The binder covers a surface on the OTU domain of Arabidopsis thaliana OVARIAN TUMOR DOMAIN-containing deubiquitinating enzyme 4 where helices, strands and loops meet. Aromatic side chains lie there beside glutamates and glycine-bearing loops.

Target sequence: YSIIGIPGDGRCLFRSVAHGFCLRSGKLAPGEKMQRELADELRTRVADEFIQRRQETEWFVEGDFDTYVRQIRDPHVWGGEPELFMASHVLQMPITVYMKDDKAGGLISIAEYGQEYGKDDPIRVLYHGFGHYDALLLH

Starting binder, a 116-residue nanobody: QLQLVESGGGLVQAGGSMRLSCAASGSITFRAAGWHRQAPGKQRELVAAIKDEKPTYDDSVKGRFTISRDNTKNTVYLQMNSLKVEDTAVYYCARVDADGDFKIYWGQGTQVTVSS

The predicted pose of the binder on its target:
């Protein structure tokens, strides 16, 4: 596997997903400016997706729903797994979250979203703990 | 690793009642739990949820279904009354961890079939 390092600027989840989306779509890896722009666009569409799916999503978001969605629209607010869940719907693609295995030194899959869109060739992200995500390629 | 096991499903006649249970392996604290269902060829939909001891229901089941929890058994229930053929689906339990990492835990599902 290969890890694509992502800046820790509050956009890392959205940058990681946008990077994977580009490669899965047969496009070149985005440069820094393009990756940031795609990340901010994805964030906005994710926020809208929460609203469109409020009946499905309100039960698992922390605190007040309207406040939660307003906060996630801020480009510096860190995203988490609720945003990966919505991103899978926005992109209509599966997303798989990995962590490093502390003992074995390999990767373990810790979450899967969007499996209704297929199980083959998901967008893959690496969660490091403490809110940071990188893009991940499996060979 | 948390595992959720649903039980209580099966075949029931329209107008009947059924109670689903969702037990969790191990000791966990959760902030929210939900019951979802998926009929053949349809998307999974939320049926009932309980968050901070407050239940919510889909309009299609309001007044007929009741979600509850038993903290001593670490179990969540869905009481289904006045069942209709349209309630036929696989029912999934889901729970959300209260601490740190957000994670949704899904059960494997239990079939509910309502015959006319």
């Amino acid at each position: 596997y290969s890890i694509i390092g992502i800046p820790g600027d509050g956009r890392c989840l959205f940058r990681s997903v946008a990077h994977g989306f580009c490669l899965r779509s047969g496009k070149l890896a985005p440069g820094e400016k393009m990756q940031r722009e795609l990340a901010d666009e994805l964030r906005t569409r994710v926020a809208d997706e929460f609203i469109q799916r409020r009946q499905e999503t309100e039960w698992f978001v922390e605190g007040d729903f309207d406040t939660y969605v307003r906060q996630i629209r801020d480009p510096h607010v860190w995203g988490g797994e609720p945003e990966l869940f919505m991103a899978s719907h926005v992109l209509q693609m599966p997303i798989t979250v990995y962590m490093k295995d502390d003992k074995a030194g390999g990767l373990i899959s810790i979450a899967e979203y969007g499996q209704e869109y297929g199980k083959d060739d998901p967008i893959r992200v690496l969660y490091h703990g403490f809110g940071h995500y990188d893009a991940l390629l499996l060979h | 690793q948390l595992q959720l096991v649903e039980s209580g499903g099966g075949l029931v006649q329209a107008g009947g009642s059924m109670r689903l249970s969702c037990a969790a392996s191990g000791s966990i604290t959760f902030r929210a739990a939900g019951w979802h269902r998926q009929a053949p060829g349809k998307q999974r939909e939320l049926v009932a949820a309980i968050k901070d001891e407050k239940p919510t229901y889909d309009d299609s089941v309001k007044g007929r279904f009741t979600i509850s929890r038993d903290n001593t058994k670490n179990t969540v229930y869905l009481q289904m009354n006045s069942l209709k053929v349209e309630d036929t689906a696989v029912y999934y339990c889901a729970r959300v961890d209260a601490d740190g990492d957000f994670k949704i835990y899904w059960g494997q599902g239990t079939q509910v079939t309502v015959s006319s």

Numbering runs sequentially along each chain and follows no antibody scheme. Every structure here was predicted, and every binding outcome was computed from the modelled interface rather than measured. Each candidate carried binder mutations made on the baseline, the best design up to that point.

## Candidate 1: V96->A

This mutation shortened a CDR3 side chain whose contacts were unknown, since the starting binder could not be placed reliably. Judged against the baseline, the predicted hold on the target was about the same. Placement remained uncertain, and valine was kept.

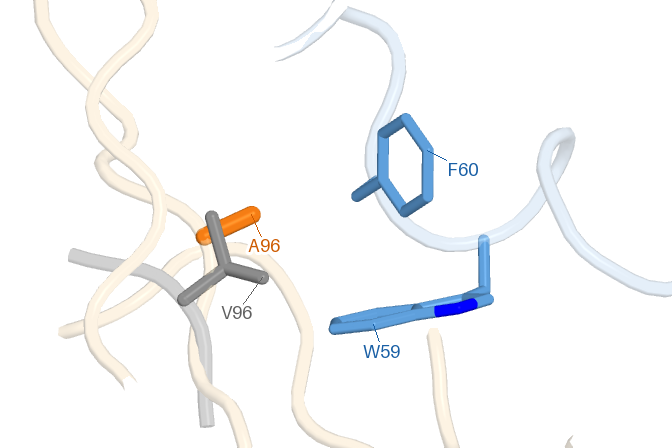
V96->A near target W59 and F60, with the old side chain gray, the new one orange and target residues blue. In every panel, a dashed line is a polar contact in that particular model; the description keeps to bonds found in a majority of the models.

## Candidate 2: R31->M + A49->W + K51->Q

R31 in CDR1 and A49 and K51 in CDR2 had no established partners. With these mutations, predicted affinity fell. Two positive charges went and a bulky ring arrived together, so none could be blamed alone.

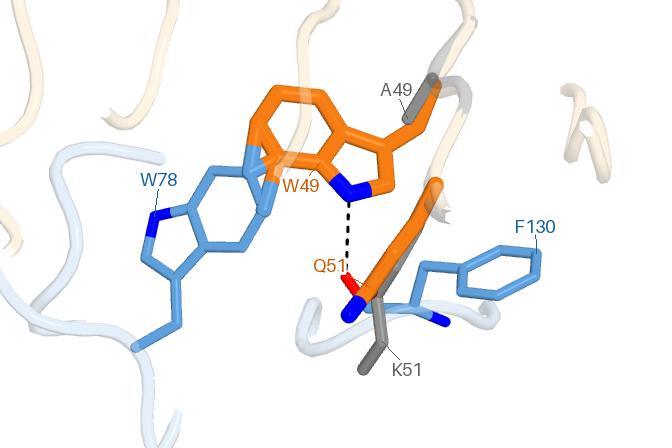
K51->Q and A49->W near target W78 and F130, with the old binder overlaid on the new pose.

## Candidate 3: A33->W + F102->M + I104->V

One CDR1 residue grew and two CDR3 residues shrank, all with unknown contacts. Against the baseline, modelled binding was weaker. No dependable structure emerged to explain why.

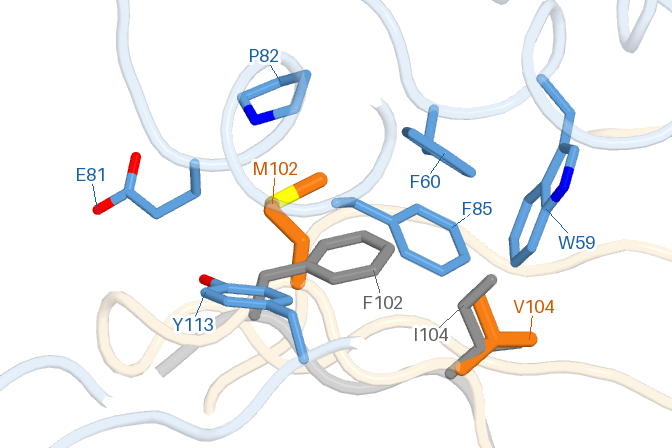
F102->M and I104->V near target W59, F60, E81 and P82, with the old binder overlaid on the new pose.

## Candidate 4: A32->G + F102->W

CDR1 lost a methyl group and CDR3 gained a larger ring, again at positions without defined partners. Relative to the baseline, predicted binding persisted roughly unchanged. The mutations may have been harmless or may have offset each other, and neither was kept.

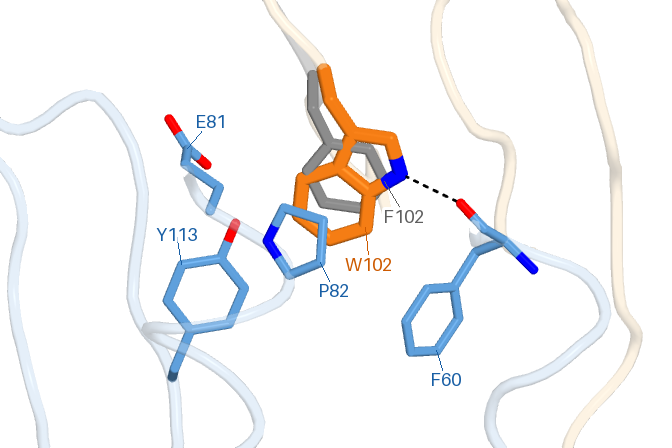
F102->W near target F60, E81, P82 and Y113.

## Candidate 5: D101->N

This mutation neutralized a CDR3 aspartate of unknown surroundings while preserving its shape. The computed hold was neither clearly firmer nor looser than the baseline's. Removing the charge alone apparently did little, and the baseline stood.

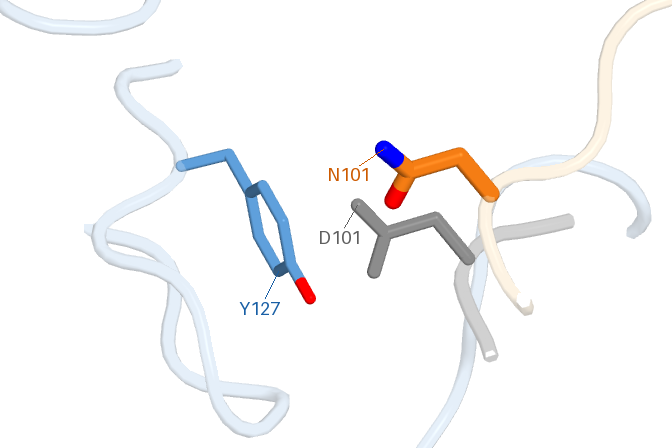
D101->N near target Y127.

## Candidate 6: A94->M

A94, at the start of CDR3, had no assignable contacts. With methionine there, predicted affinity fell. The longer side chain may have lacked room, but the model was too uncertain to show it.

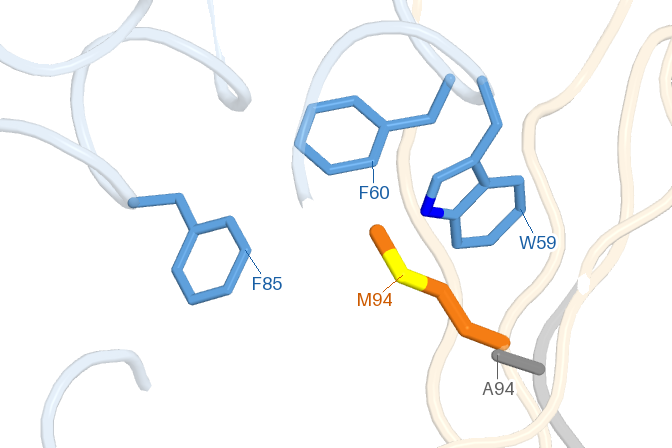
A94->M near target W59, F60 and F85.

## Candidate 7: K51->H + I104->L

The CDR2 lysine became a shorter, mostly neutral residue, and a CDR3 isoleucine became its isomer; neither had known partners. Modelled binding came out weaker than the baseline's. Without a reliable pose, the cause stayed open.

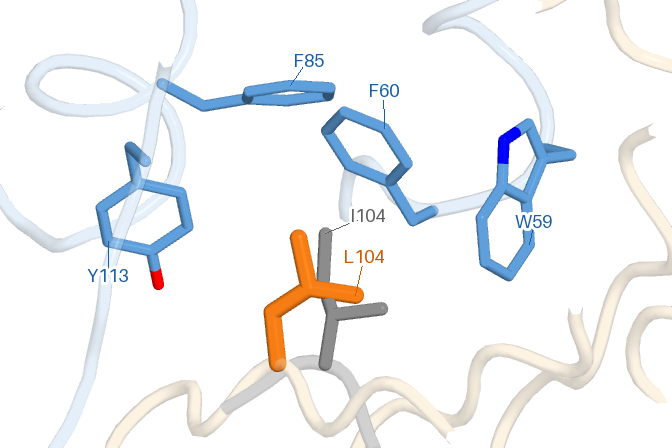
I104->L near target W59, F60, F85 and Y113.

## Candidate 8: R31->H + F102->M + K103->L

Two basic residues and an aromatic one, all with unresolved contacts, were replaced across CDR1 and CDR3. Relative to the baseline, predicted binding deteriorated. Losing positive charge could be costly against a glutamate-rich surface, though no trustworthy contacts supported that inference.

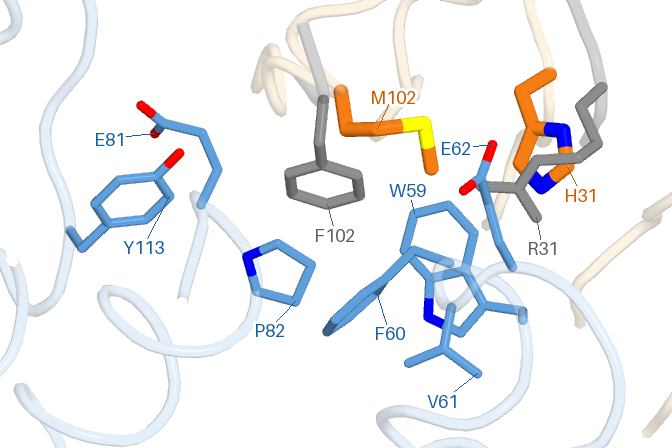
F102->M and R31->H near target F60, E62, E81 and P82.

## Candidate 9: K51->R + D101->S + K103->I

These mutations kept the charge in CDR2 and removed two charges from CDR3, at positions whose partners were undetermined. The predicted hold was looser than the baseline's. The complex remained too poorly defined to suggest a reason.

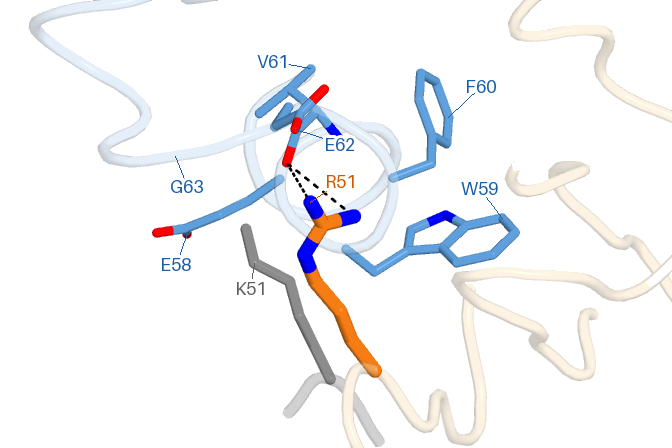
K51->R near target E58, V61, E62 and G63.

## Candidate 10: D101->V + F102->M

Two CDR3 neighbors without known contacts changed together. Computed affinity fell. The model offered no firm explanation, and the starting design remained the baseline.

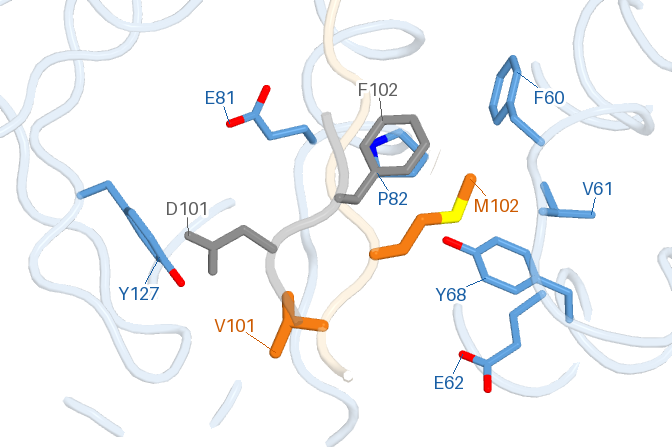
F102->M and D101->V near target F60, E81, P82 and Y127.

## Candidate 11: D101->V

Here the same CDR3 aspartate was replaced alone. Against the baseline, predicted binding was stronger, and the mutation was carried forward.

The binder could now be placed, with V101 just grazing target E81. Because asparagine had made little difference, valine's nonpolar, branched shape probably mattered beyond the loss of charge. Comparison with candidate 10 also isolated F102->M as unfavorable in this background.

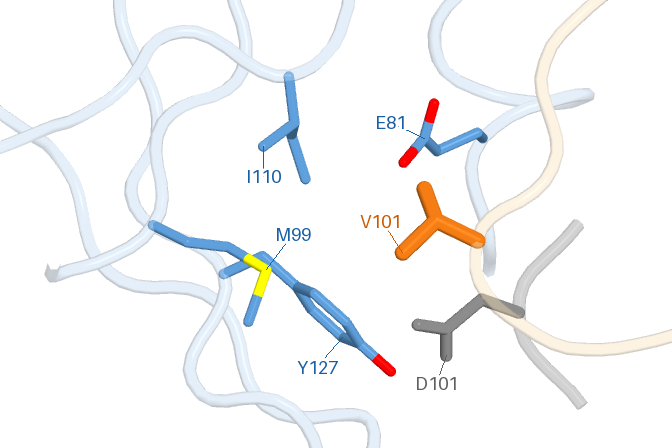
D101->V near target E81, M99, I110 and Y127.

## Candidate 12: A32->S + A33->S + K103->R

In CDR1, A32 rested against target W59 and A33 brushed it, while K103 in CDR3 only just reached target I110. Relative to the baseline, predicted binding improved, and all three mutations were kept.

S32 still lay against W59 and added a hydrogen bond to its backbone, whereas S33 stayed marginal. R103 pressed against target E81, I110 and Y127 and formed a salt bridge with E81. The pose also shifted: binder R31 traded its hydrogen bond to the target F60 backbone for a salt bridge with E62, and binder F102 moved its packing from target F60 and E81 to W78 and G80. The new polar contacts plausibly helped, but no mutation was tested separately.

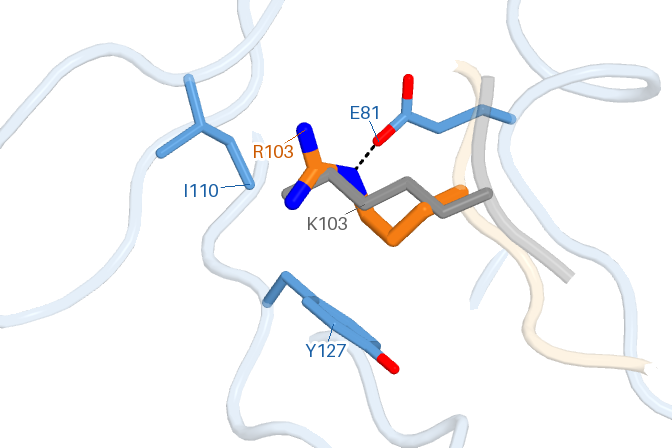
K103->R near target E81, I110 and Y127, with the old binder overlaid on the new pose.

## Candidate 13: F102->S + I104->T

In CDR3, F102 lay against target W78, G79, G80 and G131 and shared a backbone-to-backbone hydrogen bond with E81. Binder I104 rested on target E81 and P82. With two smaller, polar residues, the modelled hold was firmer, and this became the baseline.

S102 sat against target P82, and T104 only skimmed E81. Binder V101 took over the backbone bond to E81 and settled against target G80 and Y127. Meanwhile, binder A94 eased away from target W59, and binder W106 lost its packing and hydrogen bond with target Y113. The smaller pair may have let CDR3 seat itself well enough to outweigh those losses.

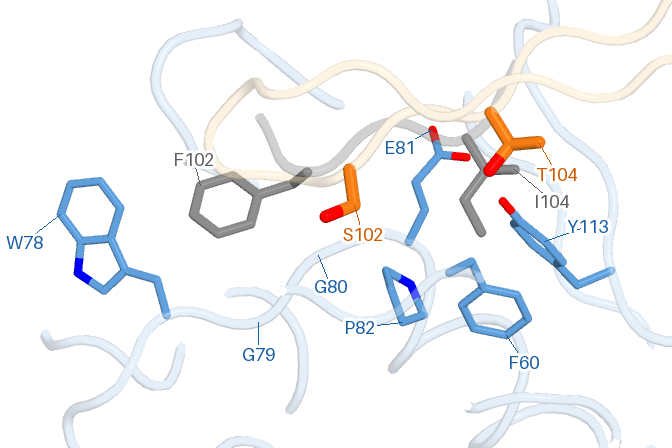
F102->S and I104->T near target W78, G79, G80, E81 and P82.

## Candidate 14: K51->Q + A94->N

K51 in CDR2 donated hydrogen bonds to the backbone of target E58, V61 and G63, while A94 in CDR3 lightly touched target W59. Predicted affinity fell sharply, and the baseline was retained.

The binder could no longer be placed with confidence. A shorter, neutral glutamine would probably be a poor substitute for lysine's ammonium group among backbone carbonyls. However, enlarging A94 had also hurt in candidate 6, so either mutation could have contributed.

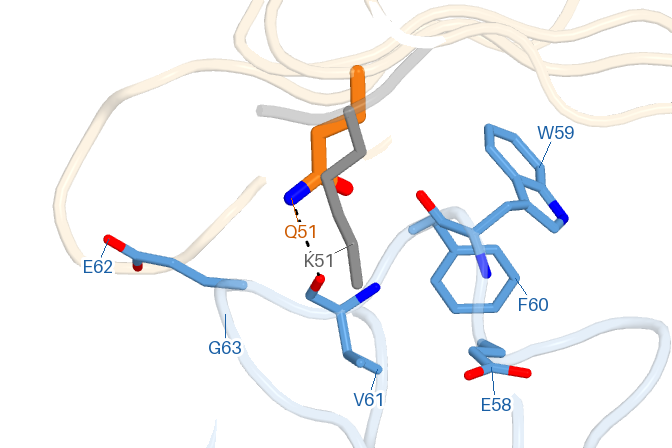
K51->Q near target E58, V61 and G63.

## Candidate 15: S32->G + V101->D

S32 in CDR1 contacted target W59 and bonded to its backbone. V101 in CDR3 lay against target G80 and Y127 and made the backbone bond to E81. Against the baseline, predicted binding was far weaker, and both mutations were discarded.

G32 scarcely reached W59. D101 hydrogen-bonded to target Y127 and contacted Y127 and G129, but the bond to E81 was gone. Binder L46 slid from target W59 to E56, and binder S102 left target P82. New contacts from binder R31 to target V61 and binder Q43 to target E116 did not compensate. A carboxylate near E81 and reduced contact with W59 were both plausible causes.

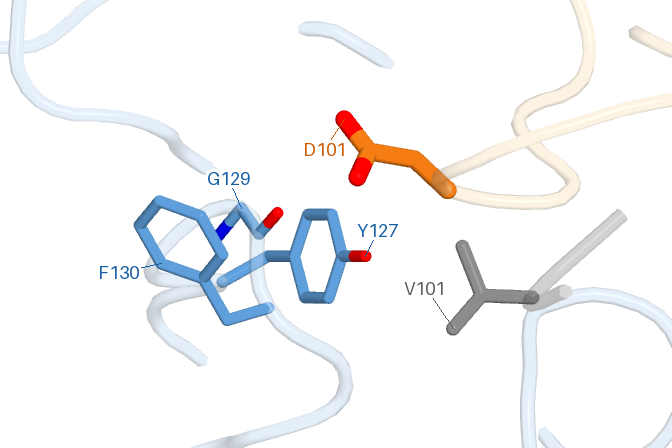
V101->D near target Y127, G129 and F130, with the old binder overlaid on the new pose.

## The resulting design

Candidate 13 was the best overall, carrying A32->S + A33->S + D101->V + F102->S + K103->R + I104->T. Its predicted binding was far better than the starting design's, and its interface was modelled with moderate confidence.

Final sequence: QLQLVESGGGLVQAGGSMRLSCAASGSITFRSSGWHRQAPGKQRELVAAIKDEKPTYDDSVKGRFTISRDNTKNTVYLQMNSLKVEDTAVYYCARVDADGVSRTYWGQGTQVTVSS

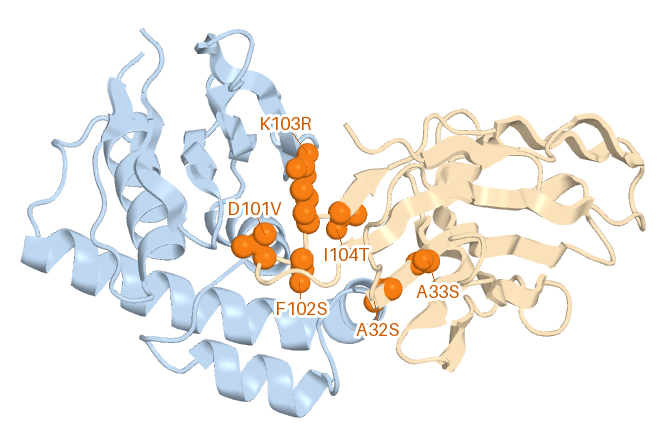
The final complex, with the target pale blue, the binder pale orange and side chains that differ from the start as orange spheres.

The predictions favored surrounding target W59 with binder S32, H36, L46, A49 and V96, the last also reaching target F60. They also favored hydrogen-bond donors facing the nearby target backbone: S32 to W59, R31 to F60, and K51 to E58, V61 and G63.

Around target E81, the favored CDR3 had a nonpolar valine at 101, the only single mutation that improved predicted binding. Small polar residues at 102 and 104 were favored as a pair. Arginine at 103 lay against target E81 and I110, although neither its salt bridge nor that of R31 persisted in the final model.

The predictions argued against methionine at binder position 94 or 102, and against aspartate in place of V101. Every candidate that replaced K51 also fared worse, though always alongside other mutations, so keeping that lysine was the cautious reading.